Mutating a nanobody against a DUF4286 family protein

The target is a DUF4286 family protein from Bacteroidota: MIIYNVTVKIDNSVHDEWLEWMKEVHIPDVMATGLFIDSKICKVVVDDDDGGTYSIQYTANSMDDYNKYQKEFAAKLQEEHTTKYKDKFVAFRTIMVVSKEFKL

The starting binder is a nanobody, numbered sequentially along its chain: QGQLVESGGGLVQPGGSLRLSCADAGSLISSYGSAWYRQAPGKERELVARINKFGLITYADFVKGRFTISRDNAKSTLYLQMNSLKPEDTAMYYCARDNPEPGGPADYWGQGTRVTVSA

Folding the sequences together gives this model.
Amino acid sequence: MIIYNVTVKIDNSVHDEWLEWMKEVHIPDVMATGLFIDSKICKVVVDDDDGGTYSIQYTANSMDDYNKYQKEFAAKLQEEHTTKYKDKFVAFRTIMVVSKEFKL
Amino acid sequence: QGQLVESGGGLVQPGGSLRLSCADAGSLISSYGSAWYRQAPGKERELVARINKFGLITYADFVKGRFTISRDNAKSTLYLQMNSLKPEDTAMYYCARDNPEPGGPADYWGQGTRVTVSA
């Protein structure tokens, strides 16, 4: 199991429209690739955040599925976001391997 | 940019079918993602179905296999085949095209076509 995490700090001036677009368009487009089995978008709770910081997590079954996403889709999807919200966000990406999952 | 014109709405009995069409005079429907949205009175607009720039398709959960989105790139036309219609499907249906720039959502969908499902 791989978690592809994208942390985005979005400028307050576009926050509401960006969040709606993320939920209705961008995240669904990533999921439609079939390379991720689930996703969450979470507001990161931080003090003194004058816009919003969000974690978007995508779960892939394997590193091969993640690598295929990076090879075939990632550049175009990232360019779409960057073009639409130029100079209104910063993003940080973390690739994580699930070591163990615990459930009640 | 461009004009999106929806058609194919009407009055239909529960369990019936309709096919919605959306013509894109700007011929950009194949270059960007395209979608059908709906808005019932007193409700927010909600996504029904989407086909993205890769040709990959997403449906809202309430669709449950009843609707099929398709695109004819040669005719610059987006379709929504609606089967097994229910009264809760009654709404104004809008065709939309993705906007690569911030703002201006009114330029991304047409006037809408009304679908009424009643006995």

All structures and binding changes here come from computer predictions of the interface, and none is measured.

The first variant carries Asp98Tyr in CDR3, the binder's third recognition loop. The starting design, our first baseline, cannot be placed reliably on the target, so the aspartate's contacts are unknown. Owing to this mutation, the predicted complex weakens. The variant's placement is also uncertain, leaving no contacts to explain why.

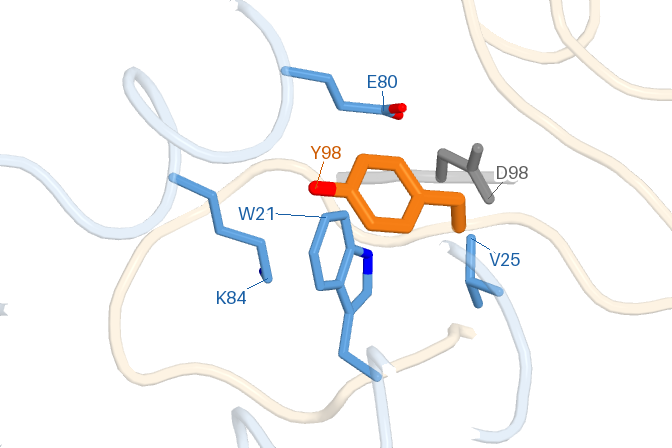
Binder mutation Asp98Tyr, with the old side chain gray, the new one orange, and target Trp21, Val25, Glu80 and Lys84 blue. In every panel, a dashed line is a polar contact in that particular model; only those that persist from model to model count as bonds in the text.

Consider Arg50Val in CDR2, which replaces a long, positive side chain, its partners likewise unknown, with a short, nonpolar one. It worsens predicted binding, and no dependable pose emerges. Losing a positive charge may be costly against this acidic target.

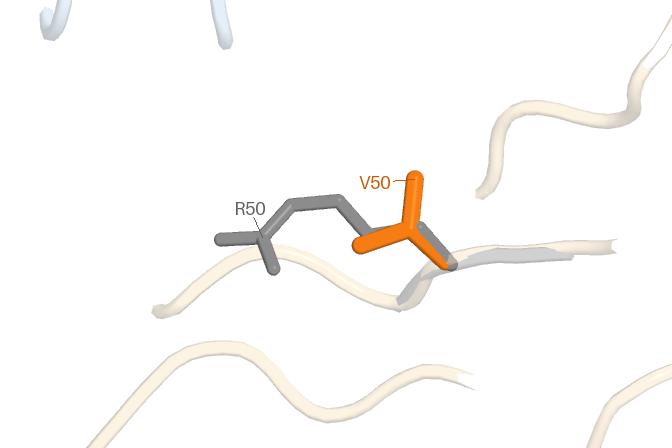
Binder mutation Arg50Val, with the old binder laid onto the new pose and no target residue near enough to draw.

Asp107Phe exchanges an acid in CDR3, again without known contacts, for an aromatic ring. With it in place, the binder is predicted to outbind the baseline by a wide margin. The complex now has a well-defined pose, with the ring against target Glu24 and Val25. The mutation probably both removes repulsion from the glutamate and covers nonpolar surface. This variant becomes the baseline.

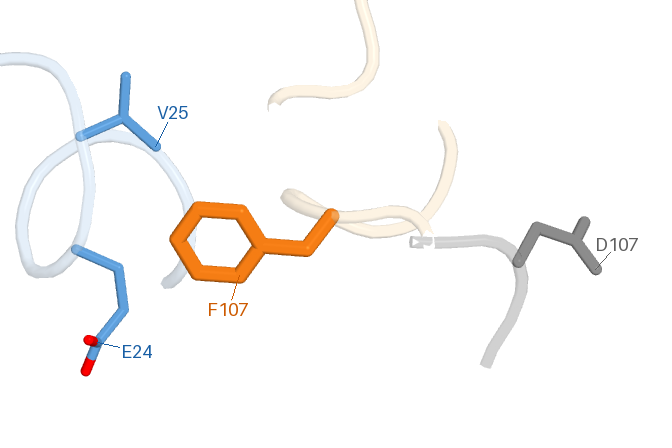
Asp107Phe beside target Glu24 and Val25, with the old binder laid onto the new pose.

Next come Phe54Ile in CDR2 and Glu101Arg and Pro102Leu in CDR3. Binder Phe54 rests on target Phe73, Lys76 and Leu77, binder Glu101 has a backbone hydrogen bond to target Lys84, and binder Pro102 grazes target Thr83 and Lys84. Predicted affinity is greatly diminished versus the baseline. The pose becomes uncertain, perhaps through lost aromatic packing or a looser loop, but the three effects cannot be separated.

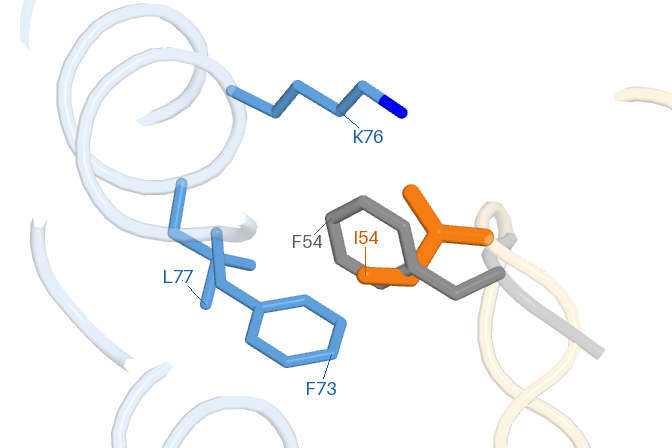
Phe54Ile with target Phe73, Lys76 and Leu77.

Phe107Asn puts a small, neutral amide in place of the ring lying on target Glu24 and Val25. According to the prediction, this variant binds far worse than the baseline. Asparagine only brushes those two residues. Avoiding a negative charge therefore seems insufficient here, and the ring's packing probably matters in itself.

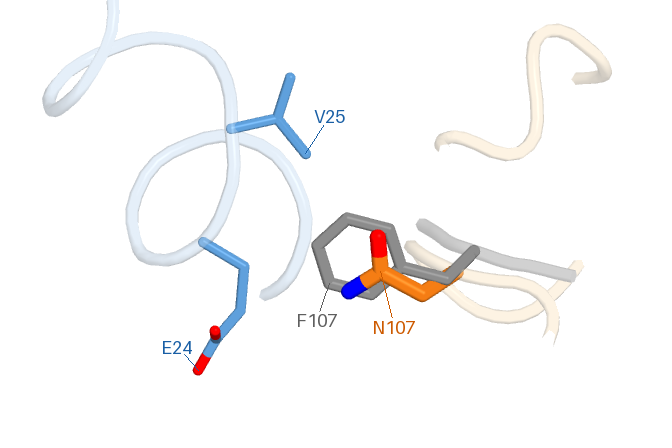
Phe107Asn with target Glu24 and Val25.

Phe54Tyr adds a hydroxyl to the ring that meets target Phe73, Lys76 and Leu77. Were the binder to take it on, the expected result would be weaker binding. Tyrosine keeps target Lys76 and Leu77 but loses Phe73. Binder Lys53 also loses its salt bridge to target Glu80, although binder Gly103 gains a backbone hydrogen bond to target Glu17. The polar hydroxyl may suit this patch poorly and shift the loop.

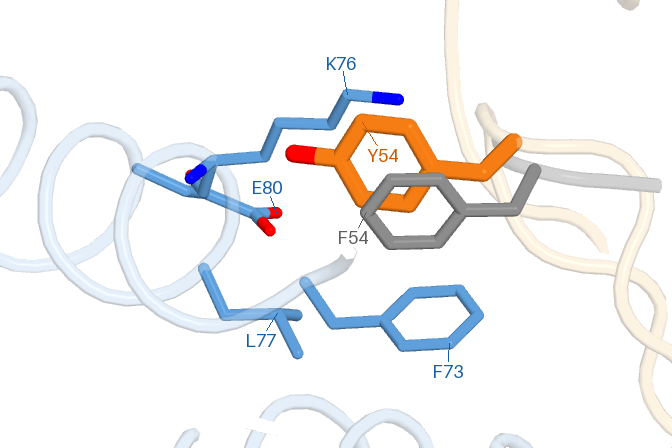
Phe54Tyr with target Phe73, Lys76, Leu77 and Glu80.

Arg50Ser, Leu56Tyr and Phe107Ile come together. In the binder's CDR2, Arg50 lies against target Val25 and forms a salt bridge with target Asp29, while Leu56 touches target Ala32. Binder Phe107 covers target Glu24 and Val25. Owing to these mutations, the modelled complex weakens sharply and has no reliable pose. Serine cannot keep the salt bridge, though either packing change could also contribute.

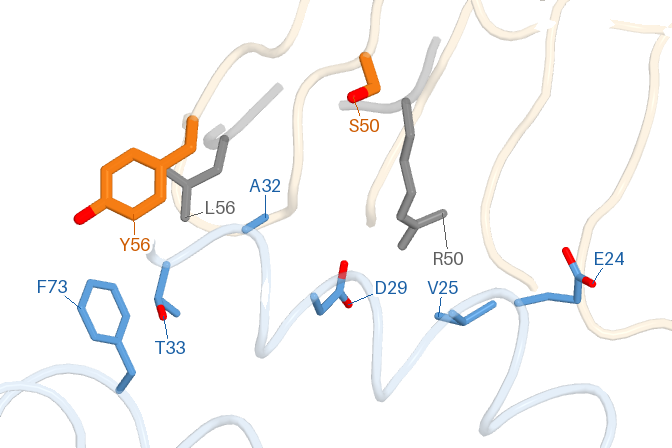
Leu56Tyr and Arg50Ser with target Glu24, Val25, Asp29, Ala32, Thr33 and Phe73.

Consider Asn52Ser and Gly55Asp in CDR2, with Gly103His in CDR3. Binder Asn52 touches target Asp29, binder Gly55 has no consistent partner, and binder Gly103 skims target Lys84 and Tyr85. The combination improves predicted binding, and all three mutations join the baseline. The serine still touches target Asp29, the new aspartate finds no steady partner, and the histidine reaches target Val14. Binder Leu56 and Pro102 gain packing against target Phe73 and Tyr85, respectively, and binder Asp98 no longer sits close to the like charge of target Asp29. These changes may outweigh losing the contacts of binder Lys53 with target Glu80 (the salt bridge) and binder Phe54 with target Phe73, but no single mutation can be credited.

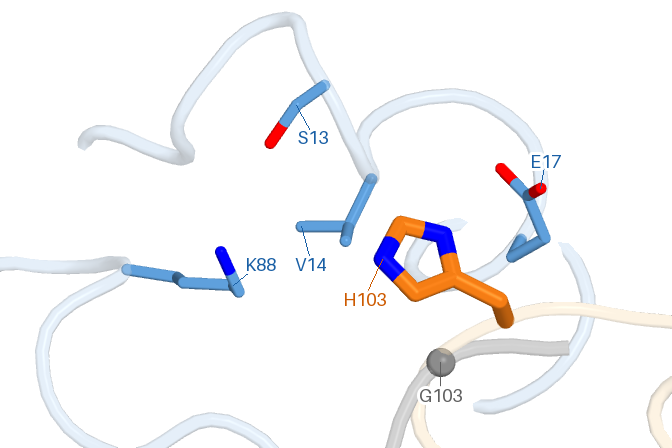
Gly103His with target Ser13, Val14, Glu17 and Lys88.

Leu56Phe enlarges a side chain now nestled against target Ala32, Thr33 and Phe73. With it in place, the binder is predicted to fall far short of the baseline. The ring loses target Ala32, and binder Asp98 comes near another acid, target Glu80. A rigid ring may fit this site less well than leucine and displace the binder.

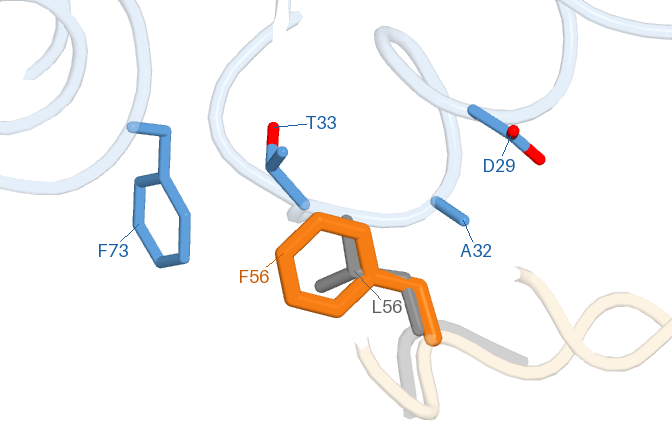
Leu56Phe with target Asp29, Ala32, Thr33 and Phe73.

Leu56Trp changes the same leucine, alongside Thr58Val in CDR2 and Glu101Gln. The threonine lightly touches target Pro28 and Ala32, and the glutamate has its backbone hydrogen bond to target Lys84. Computed affinity is much diminished versus the baseline. Tryptophan keeps leucine's partners and adds target Lys76 and Leu77, valine settles on target Ala32, and the backbone bond survives. However, binder Phe54 loses target Leu77, binder His103 loses target Val14, and binder Asp98 approaches target Asp29. The bulky ring may gain its contacts at its neighbors' expense.

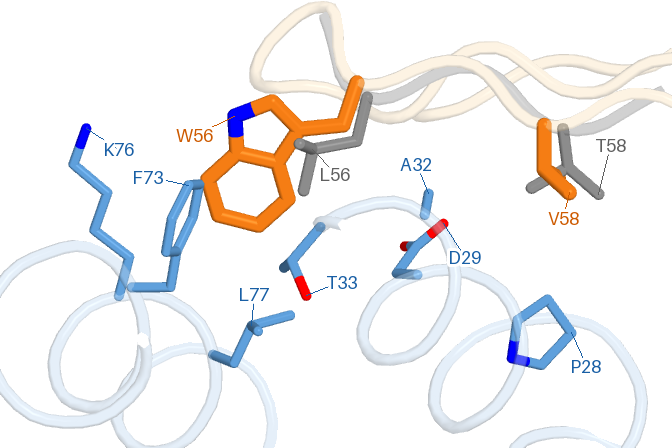
Leu56Trp and Thr58Val with target Pro28, Ala32, Thr33, Phe73, Lys76 and Leu77.

Arg50Asp reverses the charge paired with target Asp29, while Asn99Leu and Glu101Gly alter CDR3 residues with backbone hydrogen bonds to target Lys84. According to the prediction, this variant binds far worse than the baseline. It cannot be placed with confidence. Turning a salt bridge into repulsion is a plausible cause, though the loop mutations may share the blame.

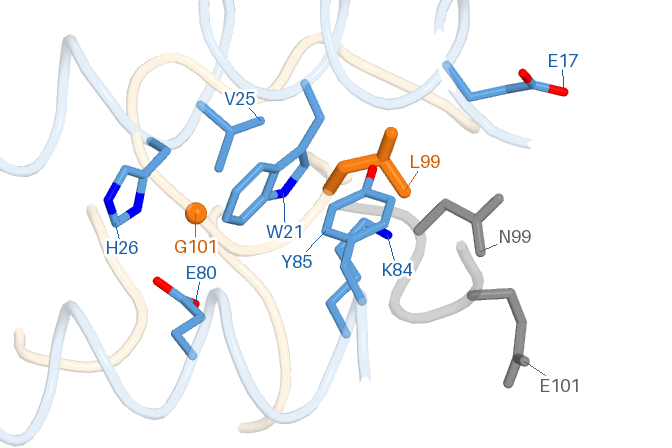
Asn99Leu and Glu101Gly laid onto the earlier design's pose, with target residues including Trp21, Glu80, Lys84 and Tyr85.

Pro105His replaces a CDR3 proline that only just reaches target Glu20. Were the binder to adopt it, a large loss of binding would be expected. The pose becomes unreliable. So slight a contact hardly explains this, and proline's constrained backbone may instead be shaping the loop.

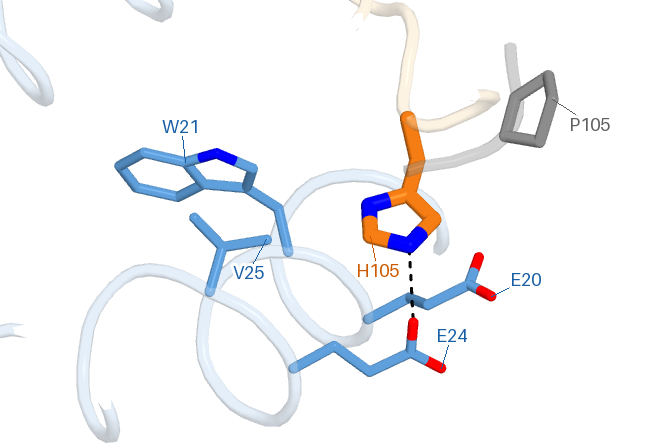
Pro105His with target Glu20, Trp21, Glu24 and Val25.

His103Gly, Gly104Lys and Phe107Asp all lie in CDR3. The histidine rests on target Val14, the original glycine grazes target Glu17, and the phenylalanine covers target Glu24 and Val25. Owing to this trio, the predicted complex weakens greatly, with no trustworthy pose. Returning position 107 to aspartate is a likely contributor, given the earlier single mutations there.

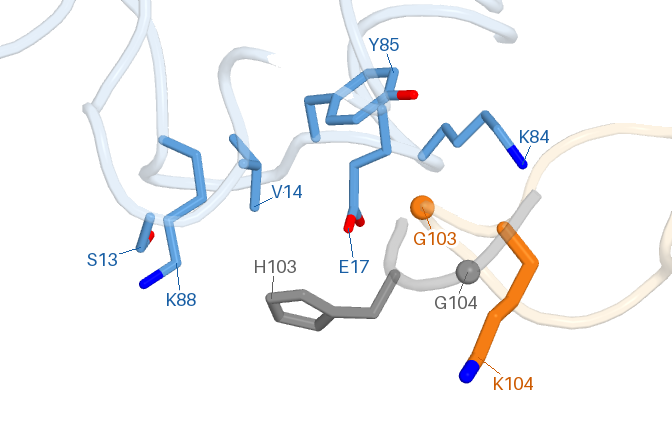
His103Gly and Gly104Lys with target Ser13, Val14, Glu17, Lys84, Tyr85 and Lys88.

Consider Arg50Tyr, Phe54Glu and Gly104Asn. The arginine engages target Val25 and Asp29, the phenylalanine lies on target Lys76 and Leu77, and the glycine brushes target Glu17. Together the mutations make predicted binding far worse and leave the placement uncertain. Giving up a salt bridge while putting a charge into a packing site probably costs too much.

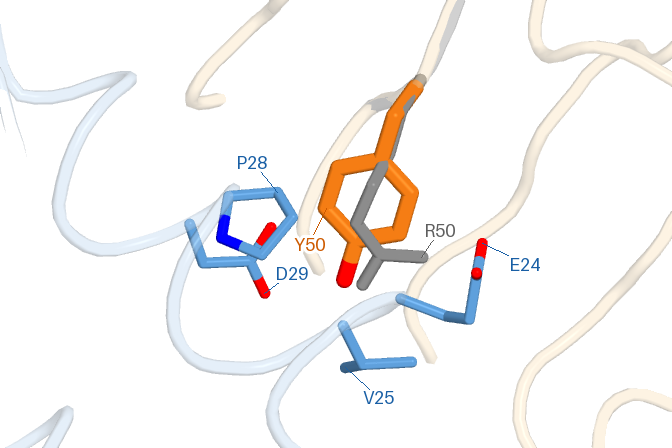
Arg50Tyr laid onto the earlier design's pose, with target Glu24, Val25, Pro28 and Asp29.

Phe54Leu, Leu56Ile and Asn99Thr each preserve polarity. Binder Phe54 meets target Lys76 and Leu77, binder Leu56 meets target Ala32, Thr33 and Phe73, and binder Asn99 has its backbone bond to target Lys84. With these in place, the binder is predicted to underperform the baseline badly. Those contacts all persist, and threonine adds a hydrogen bond to target Lys84. Elsewhere, binder Tyr37 loses its hydrogen bond to target Glu24, binder Arg50 and Ser52 lose packing with target Val25 and Asp29, respectively, and binder Asp98 nears target Asp29 and Glu80. Modest changes of shape seem able to disturb distant contacts.

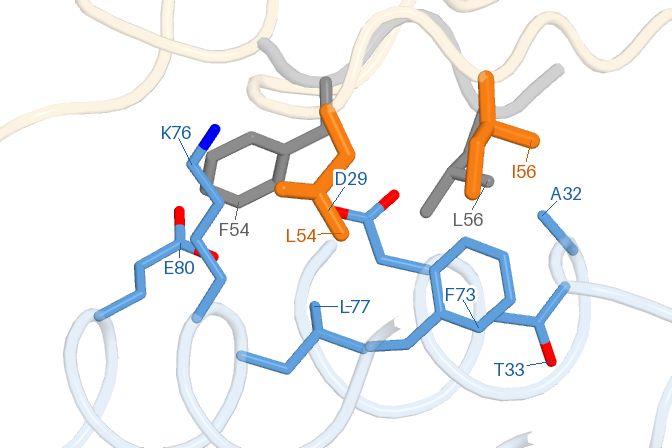
Leu56Ile and Phe54Leu with target Ala32, Thr33, Phe73, Lys76 and Leu77.

Ala106Ile enlarges a CDR3 residue that touches target Glu20 and makes a backbone hydrogen bond to it. Predicted affinity is improved over the baseline, and the mutation is kept. Isoleucine gives up that bond but lies against target Glu20, Trp21 and Glu24, while binder Gly104 gains a backbone hydrogen bond to target Glu17. The larger side chain probably covers helix surface that alanine cannot reach, including the nonpolar stems of the glutamates.

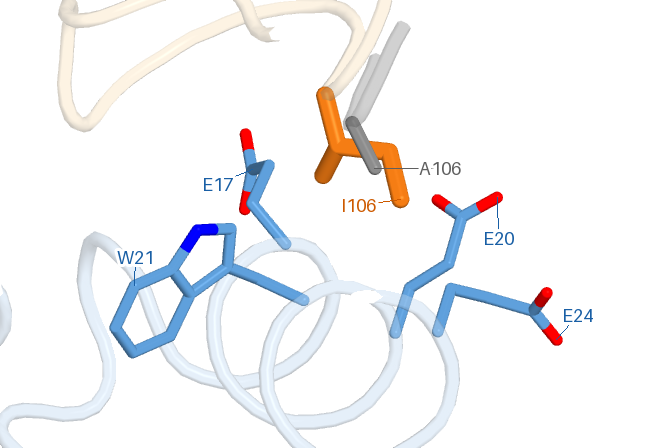
Ala106Ile with target Glu17, Glu20, Trp21 and Glu24.

The best design overall carries Asn52Ser, Gly55Asp, Gly103His, Ala106Ile and Asp107Phe. It has a confidently modelled interface and is predicted to bind far better than the start.

Its sequence is: QGQLVESGGGLVQPGGSLRLSCADAGSLISSYGSAWYRQAPGKERELVARISKFDLITYADFVKGRFTISRDNAKSTLYLQMNSLKPEDTAMYYCARDNPEPHGPIFYWGQGTRVTVSA

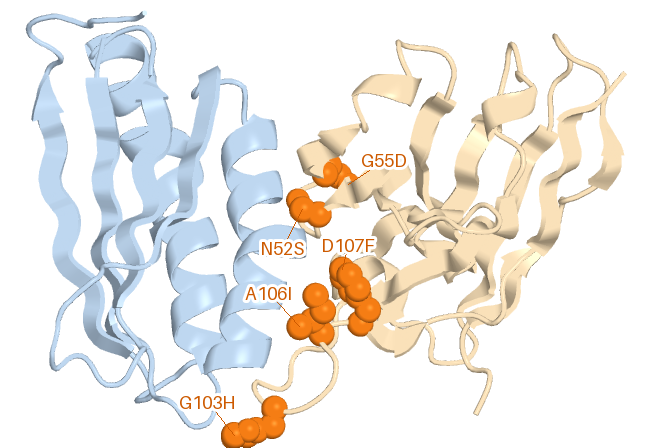
The whole final complex, with the target pale blue, the binder pale orange, and side chains that differ from the start as orange spheres.

Against this target, the predictions favor substantial nonpolar side chains at binder positions 106 and 107, with isoleucine and phenylalanine covering target Glu20, Trp21, Glu24 and Val25. In the binder's CDR2, they favor Arg50 opposite target Asp29, Phe54 against target Lys76, Leu77 and Glu80, and Leu56 among target Ala32, Thr33, Phe73 and Leu77. They also favor a CDR3 that keeps Pro105 and its backbone bonds to target Glu17 and Lys84. Binder Tyr37 adds a framework hydrogen bond to target Glu24, and binder His103 reaches target Ser13 and Val14, though neither is tested alone.

The predictions disfavor aspartate or asparagine at binder position 107, tyrosine at 54, aromatic rings at 56, and replacing Arg50 or Pro105. Extra contacts at one site appear to help only when the rest of the interface stays largely in place and binder Asp98 stays clear of the target's acids.